User: The target is a DUF4476 domain-containing protein from Chitinophaga, possibly just one domain of it.

Target sequence: MKKVVSIVPMLLLACTLSFAQDAKGLSFYGHYVTAQSMIKSAMKYSDPEKIALFLNEANRATMNAKAMFNTVKKKLTTKEANDMDLALDFLLNWSNKEYFEDQDVMKAVLWFNLNDTKQQKTIAKLLK

Starting minibinder: SRRERRRAFVRALAKMVLGVDELPDEDQREVRAAITELLRWALEEAGGEVTPEAERRLEELERLYRRARRRARR

Folding the sequences together gives this model.
Amino acid sequence: MKKVVSIVPMLLLACTLSFAQDAKGLSFYGHYVTAQSMIKSAMKYSDPEKIALFLNEANRATMNAKAMFNTVKKKLTTKEANDMDLALDFLLNWSNKEYFEDQDVMKAVLWFNLNDTKQQKTIAKLLK
Amino acid sequence: SRRERRRAFVRALAKMVLGVDELPDEDQREVRAAITELLRWALEEAGGEVTPEAERRLEELERLYRRARRRARR
Repeated sequence: MKKVVSIVPMLLLACTLSFAQDAKGLSFYGHYVTAQSMIKSAMKYSDPEKIALFLNEANRATMNAKAMFNTVKKKLTTKEANDMDLALDFLLNWSNKEYFEDQDVMKAVLWFNLNDTKQQKTIAKLLK
Repeated sequence: SRRERRRAFVRALAKMVLGVDELPDEDQREVRAAITELLRWALEEAGGEVTPEAERRLEELERLYRRARRRARR
């Protein structure tokens, strides 16, 4: 009844602990990308029901990301953390809209265009 | 109509932003800079109107984007 008792459990524990640490960063990453994607998707439609569906998902994802951010932001510089707080506020603001005027879409496209690369680098940093 | 042209303009820009992340870094930088210049001009100087100049600039941007996409498929 005595087998690979000491090495296999230790490896499983190490894997689960490492996975748990990575899971917080991965969860934040997933929520952020979901919110971003849902807002971008909502901007392609005029149908209020489709817009609301995407924005409700974006709102939920944004709130989940914000709730987790204090847990993961220790890995970031002050500037990176401040920029991410602004990005989360942007996502929250757009996810609370009921519809988009064309100027809203243009402003959001400009914001994503200026910030996506920086924010992708930041959230990728949280996966390490 | 004027509303339809503006919506088409906006949708074309949104589509490019969705795809720009897939480009090689140098091409991505060039396309993002061109998107930024067009949108800043359209929002700040043209008051959000889709003029013939805005459409011409969009066509040039779309050509730049398509070339970059072809390079990315290599």

Expert: Every structure and every change in binding here is a prediction, not a measurement.

User: The first step is p.Asp21Leu. The binder's Asp21, in helix 1, sits near a like charge, the target's Asp116. If this were the only difference, would predicted binding remain the same?

Expert: No, it would decrease, and the variant has no reliable modelled position on the target. Removing a repulsion is evidently not enough, and the contacts don't explain why.

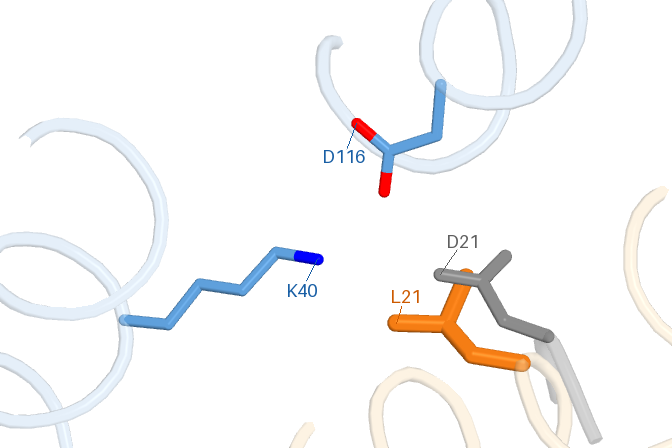
The change p.Asp21Leu, overlaid on the earlier pose near target Lys40 and Asp116, with the old side chain gray, the new one orange and target residues blue. Here and below, any dashes link polar atoms that lie close in one sampled model; the text counts only contacts that most of the models share.

User: The binder's loop residue Gly48 grazes the target's Gln103 and Met106. Is it true that p.Gly48Trp would leave predicted binding unaffected?

Expert: No, it would drop, with no dependable docking. The loop may need glycine's flexibility or small size.

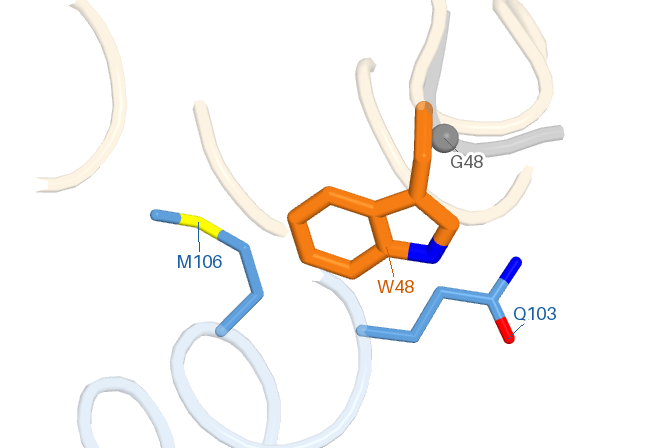
Position 48 with p.Gly48Trp, beside target Gln103 and Met106.

User: In the binder's helix 2, Thr36 rests against the target's Leu110 and Leu114 and hydrogen-bonds to its Asn113. Is p.Thr36Phe an improvement over the working design?

Expert: No, it's a predicted step backward, and the placement becomes uncertain. A ring might suit the leucines, but it is much bulkier and cannot replace the hydroxyl's bond.

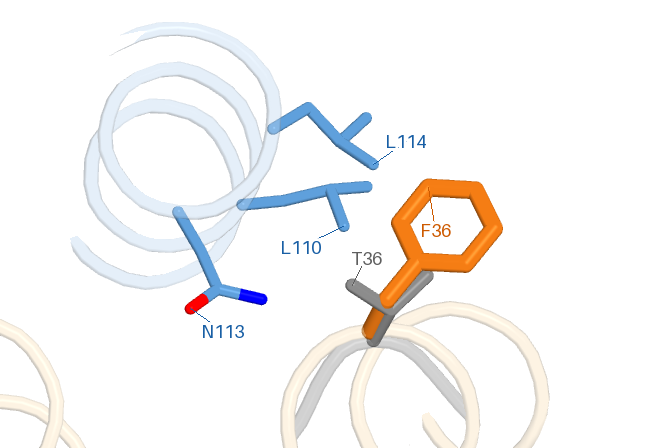
The change p.Thr36Phe, overlaid on the earlier pose by target Leu110, Asn113 and Leu114.

User: Phe9, in the binder's helix 1, leans on the target's Met106. With p.Phe9Trp alone, would predicted binding remain the same?

Expert: Yes, about the same. Tryptophan also lies against Met106, so either aromatic ring seems to serve. The working design keeps phenylalanine.

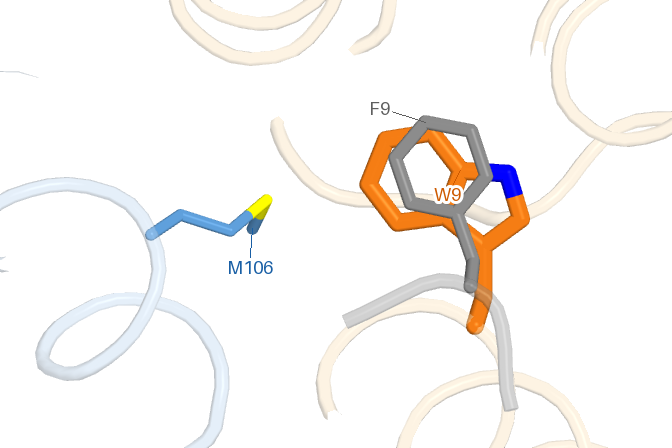
The change p.Phe9Trp next to target Met106.

User: The binder's Arg32, in helix 2, lies against the target's Asn113, with hydrogen bonds involving both side chains and backbone. Would p.Arg32Leu leave predicted binding unaffected?

Expert: No, it would drop, and no trustworthy arrangement emerges. Leucine's side chain cannot hydrogen-bond, which probably undoes this polar attachment.

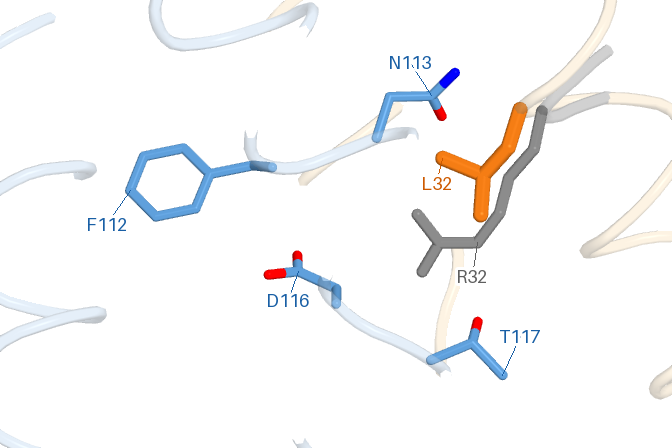
The change p.Arg32Leu, overlaid on the earlier pose near target Phe112, Asn113, Asp116 and Thr117.

User: Back at the binder's Thr36, which meets target Leu110, Leu114 and Asn113, is p.Thr36Val an improvement?

Expert: No, it's a step backward in the predictions, again without a reliable docking. Valine is nearly threonine's shape, with a methyl replacing the hydroxyl. Taken with phenylalanine, this suggests that the hydrogen bond to Asn113 matters, beyond simply fitting the space.

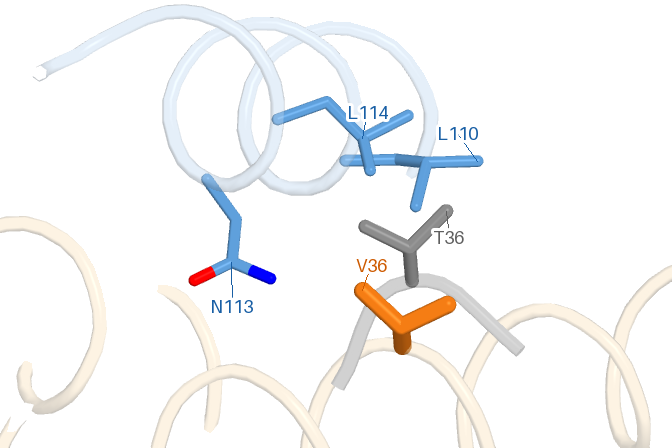
The change p.Thr36Val among target Leu110, Asn113 and Leu114.

User: This step combines p.Arg11Ala and p.Leu39Phe. The binder's Arg11, in helix 1, brushes target Lys44, Tyr45 and Ser46, while its Leu39, in helix 2, nestles against target Met106, Val109 and Leu110. Would predicted binding remain the same?

Expert: No, it would decrease, leaving the binder's position in doubt. Phenylalanine may crowd that hydrophobic patch, or alanine may sacrifice a useful polar reach; the two effects can't be separated.

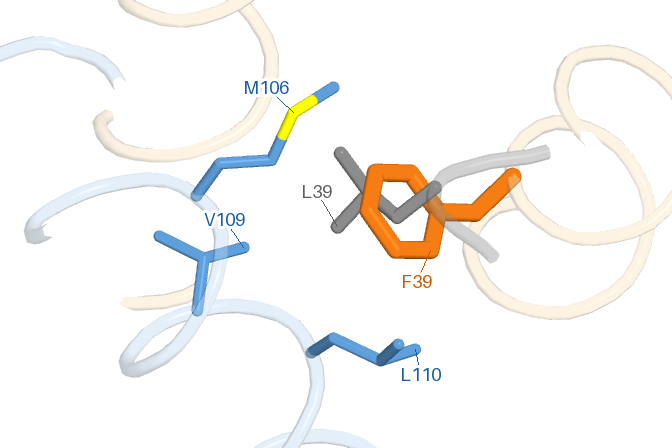
The p.Leu39Phe change beside target Met106, Val109 and Leu110.

User: The binder's Gln28, in helix 2, hydrogen-bonds to the target's Thr117. Is it true that p.Gln28Lys would leave predicted binding unaffected?

Expert: No, it would drop, and the complex is no longer modelled convincingly. Another positive charge may sit poorly one turn from the binder's own Arg32.

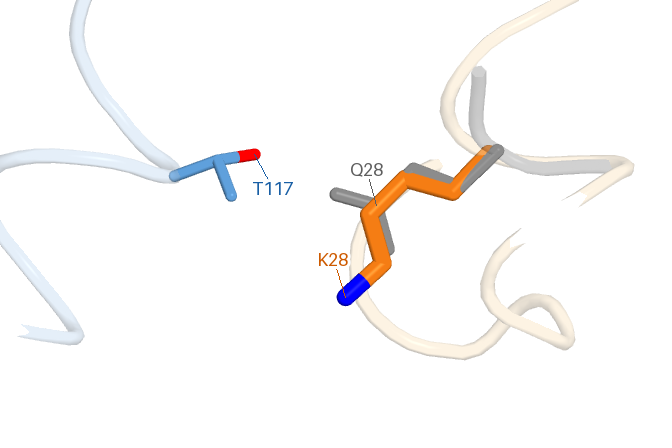
The change p.Gln28Lys, overlaid on the earlier pose near target Thr117.

User: Leu43, in the binder's helix 2, presses against target Met106 and Lys107. Is p.Leu43Tyr an improvement?

Expert: No, it's a predicted setback, with no settled placement. Tyrosine's longer, rigid ring and polar tip may not fit where leucine does.

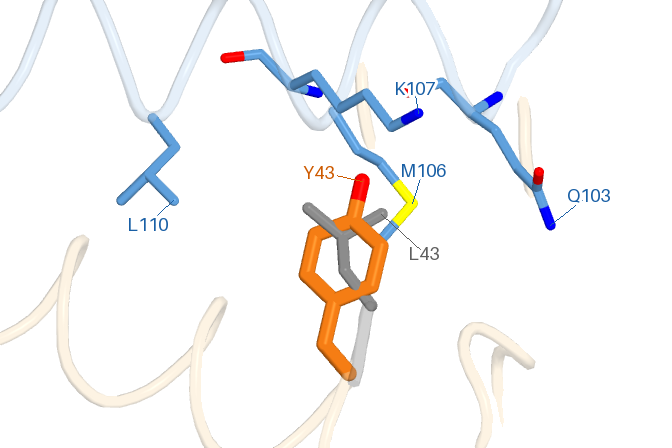
The change p.Leu43Tyr near target Gln103, Met106, Lys107 and Leu110.

User: If p.Arg32Asn were the only difference, replacing the binder arginine that bonds to target Asn113, would predicted binding remain the same?

Expert: No, it would decrease, and the docking is unreliable. Asparagine can hydrogen-bond, but like leucine it is shorter and uncharged. The position seems to need arginine's reach, its charge or both.

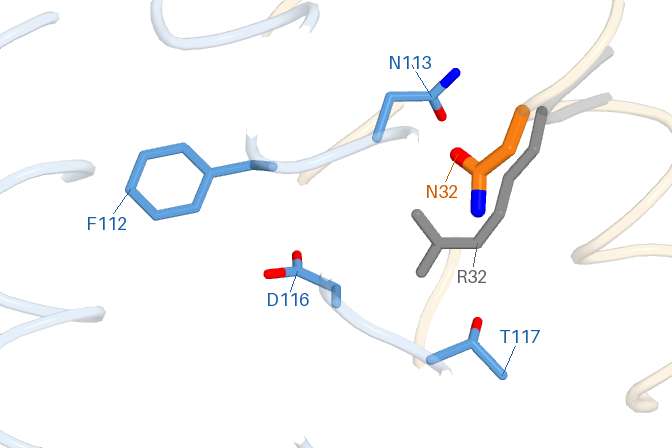
The change p.Arg32Asn, overlaid on the earlier pose by target Phe112, Asn113, Asp116 and Thr117.

User: Next come p.Gln28Glu and p.Ala42Val together, both in the binder's helix 2. Gln28 hydrogen-bonds to target Thr117, and Ala42 has no consistent target contact. Would they leave predicted binding unaffected?

Expert: No, it would rise greatly, and this becomes the working design. Glu28 only skims Thr117, while Val42 reaches the target's Met106. The binder's Arg32 trades its hydrogen bond to the backbone of target Asn113 for a salt bridge with target Asp116, and the binder's Asp21 is no longer close to that like charge.

Glutamate might help position Arg32, which would fit the result with lysine, and valine might firm up the hydrophobic face. Neither change can take the credit alone.

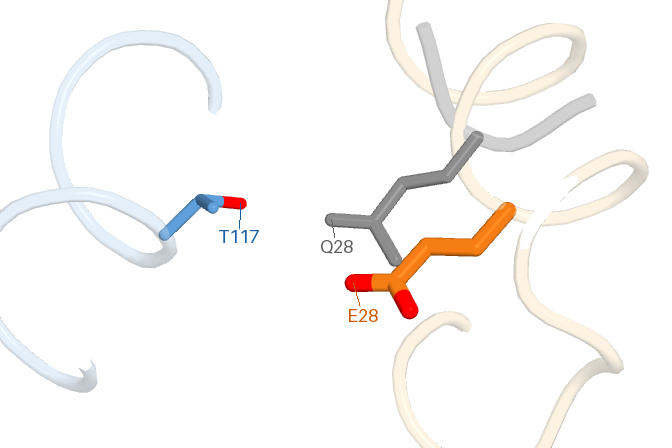
The p.Gln28Glu change beside target Thr117.

User: The binder's Leu18, in helix 1, lies against target Lys40 and Lys44. Is p.Leu18Ala an improvement over the new working design?

Expert: Yes, a predicted improvement, and it is carried forward. Alanine keeps the Lys40 contact and gives up Lys44, while the binder's Val17 now meets target Asn113. A smaller side chain may let the helix settle more comfortably beside the lysines.

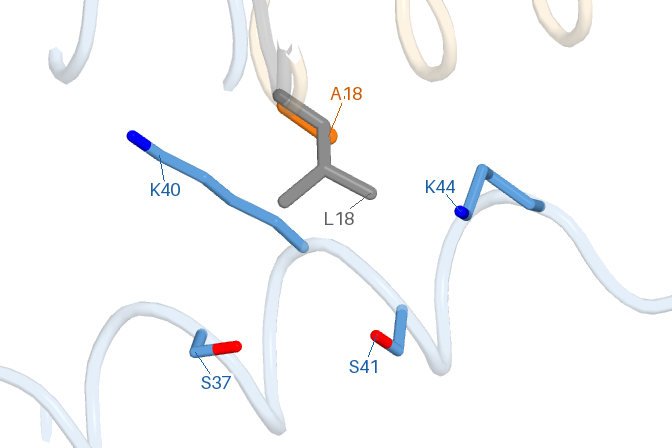
The change p.Leu18Ala near target Ser37, Lys40, Ser41 and Lys44.

User: Val10, in the binder's helix 1, fits against target Asp102, Val105 and Met106. With p.Val10Ile, would predicted binding remain the same?

Expert: No, it would decrease. Isoleucine keeps Val105 and Met106 but loses Asp102. The binder's Phe9 also leaves Met106, and its Arg11 loses a hydrogen bond to the backbone of target Lys44. One extra carbon probably nudges the helix out of a snug fit.

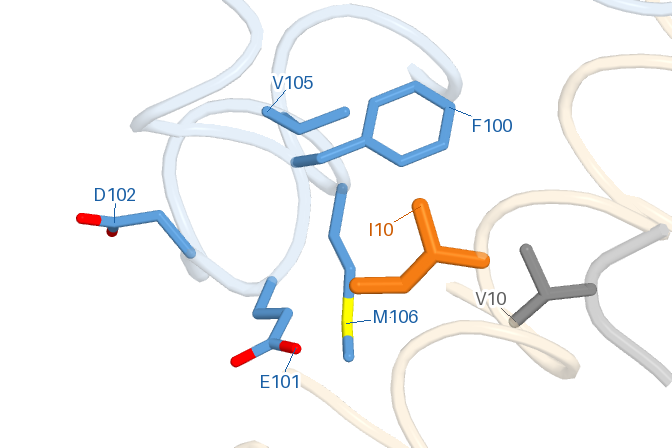
The change p.Val10Ile among target Phe100, Glu101, Asp102, Val105 and Met106.

User: Consider p.Arg6Tyr with p.Arg11Lys, both in the binder's helix 1. Arg6 touches target Asp102. Arg11 now lies along target Lys44, hydrogen-bonding to its backbone and to target Ser46. Would the pair leave predicted binding unaffected?

Expert: No, it would drop sharply. Tyr6 touches target Asp102, Gln103 and Met106 and bonds to the Gln103 backbone, but Lys11 merely grazes Lys44, and the binder's Val10 loses Asp102. Lysine keeps the charge without arginine's broad hydrogen-bonding head, and tyrosine removes a positive charge beside an acid. Either could be responsible.

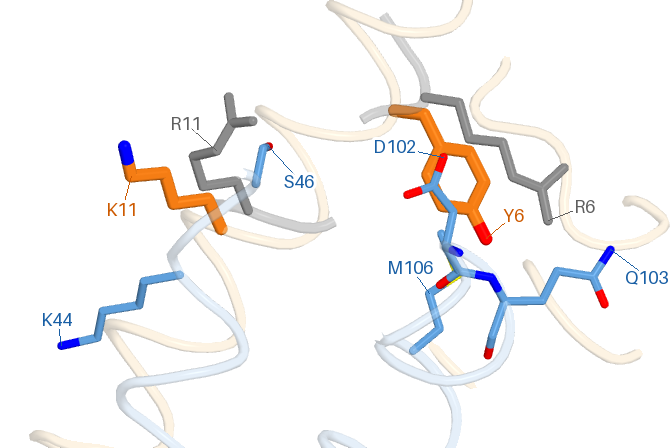
The changes p.Arg6Tyr and p.Arg11Lys, with target Lys44, Ser46, Asp102, Gln103 and Met106.

User: The binder's Ala46, in helix 2, makes no lasting contact with the target. Is p.Ala46Leu an improvement?

Expert: Yes, it's predicted to be one, and it joins the working design. Leucine makes no lasting target contact either, and the binder's Val42 loses its contact with target Met106, so the interface doesn't explain the gain. Better packing within the binder is one possibility.

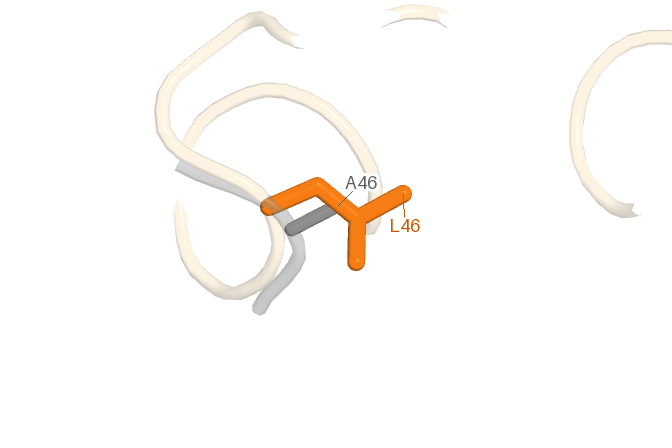
The change p.Ala46Leu, with no target residue near enough to draw.

User: The binder's Arg11 still rests on target Lys44 and bonds to that residue's backbone and to target Ser46. If p.Arg11Glu were the only difference, would predicted binding remain the same?

Expert: No, it would decrease greatly. Glutamate makes only glancing contact with Lys44, both hydrogen bonds go, and the binder's Ala18 loses target Lys40. An acid looks attractive beside a lysine, but it cannot donate a hydrogen bond to a backbone carbonyl. Arginine's donors and length probably matter most, consistent with the earlier pairs containing alanine and lysine here.

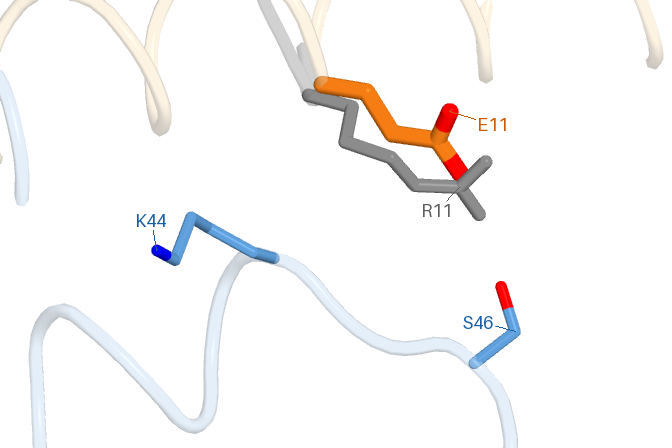
The change p.Arg11Glu beside target Lys44 and Ser46.

User: Leu13, in the binder's helix 1, only brushes target Val109. Is it true that p.Leu13Val would leave predicted binding unaffected?

Expert: No, it would fall steeply, though valine brushes Val109 too. Elsewhere, the binder's Ala14 loses target Met43, and its Arg32 swaps the salt bridge with target Asp116 for the old bond to the Asn113 backbone. The binder's Val42 regains target Met106. Valine is smaller and less suited to helices, so it may disturb how the binder holds its two helices together.

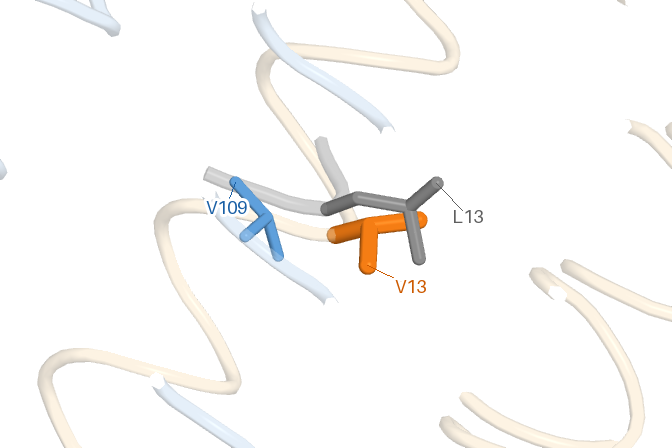
The change p.Leu13Val next to target Val109.

User: The binder's loop residue Gly48 still just skims target Gln103 and Met106. Is p.Gly48Val an improvement?

Expert: No, it's a large predicted step backward, even though valine makes fuller contact with both. Tryptophan also fares worse here, which suggests that the loop needs a backbone shape or close approach that glycine allows.

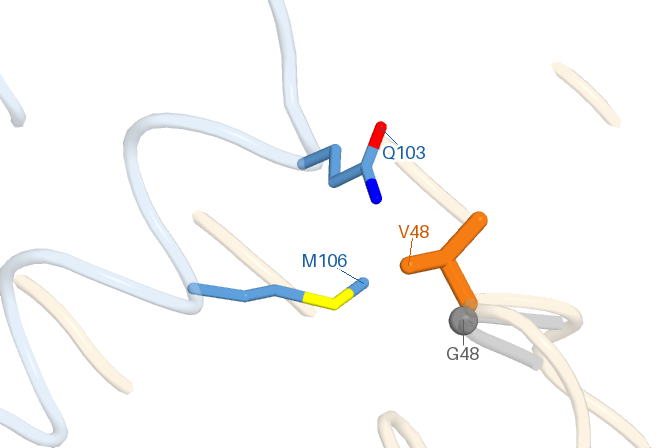
The change p.Gly48Val beside target Gln103 and Met106.

User: Which design comes out best overall?

Expert: The one carrying p.Leu18Ala, p.Gln28Glu, p.Ala42Val and p.Ala46Leu. It is predicted to bind far better than the start, and its interface is modelled with confidence.

Final sequence: SRRERRRAFVRALAKMVAGVDELPDEDEREVRAAITELLRWVLEELGGEVTPEAERRLEELERLYRRARRRARR

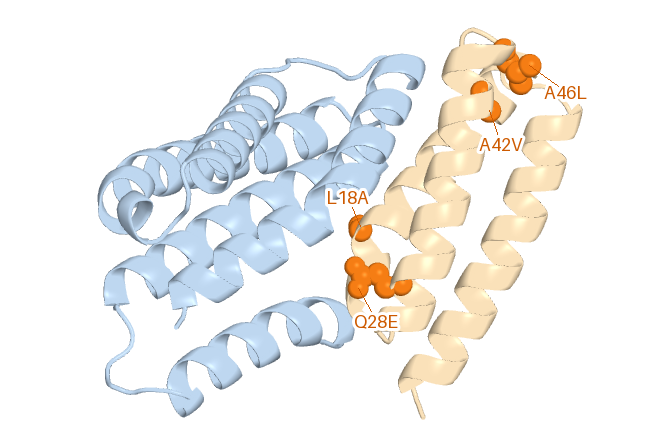
The whole final complex, with the target pale blue, the binder pale orange and the side chains that differ from the start as orange spheres.

User: What does this target want from a binder?

Expert: The predictions favor a closely fitted hydrophobic center with polar attachments around it. The binder's Phe9, Val10, Val17, Leu39 and Leu43 cover the target's Val105, Met106, Val109 and Leu110. Position 9 accepts either phenylalanine or tryptophan, but extra bulk is disfavored at 10 and 43, and possibly at 39.

Around that center, they favor arginine at binder position 11 for the target's Lys44 backbone and Ser46, arginine at 32 for target Asn113 and Asp116, and threonine's hydroxyl at 36 for Asn113. The binder's Arg6 and Arg7 form salt bridges with target Asp102 in the final model, though neither is changed on its own.

They also favor a small residue at binder position 18, glutamate at 28 together with valine at 42, leucine at 13 and 46, and glycine at 48. They argue against making positions 21, 32 or 36 hydrophobic, and against putting lysine at 28 or an acid at 11. Added contact alone is a poor guide, since residues that scarcely meet the target can strongly affect predicted binding.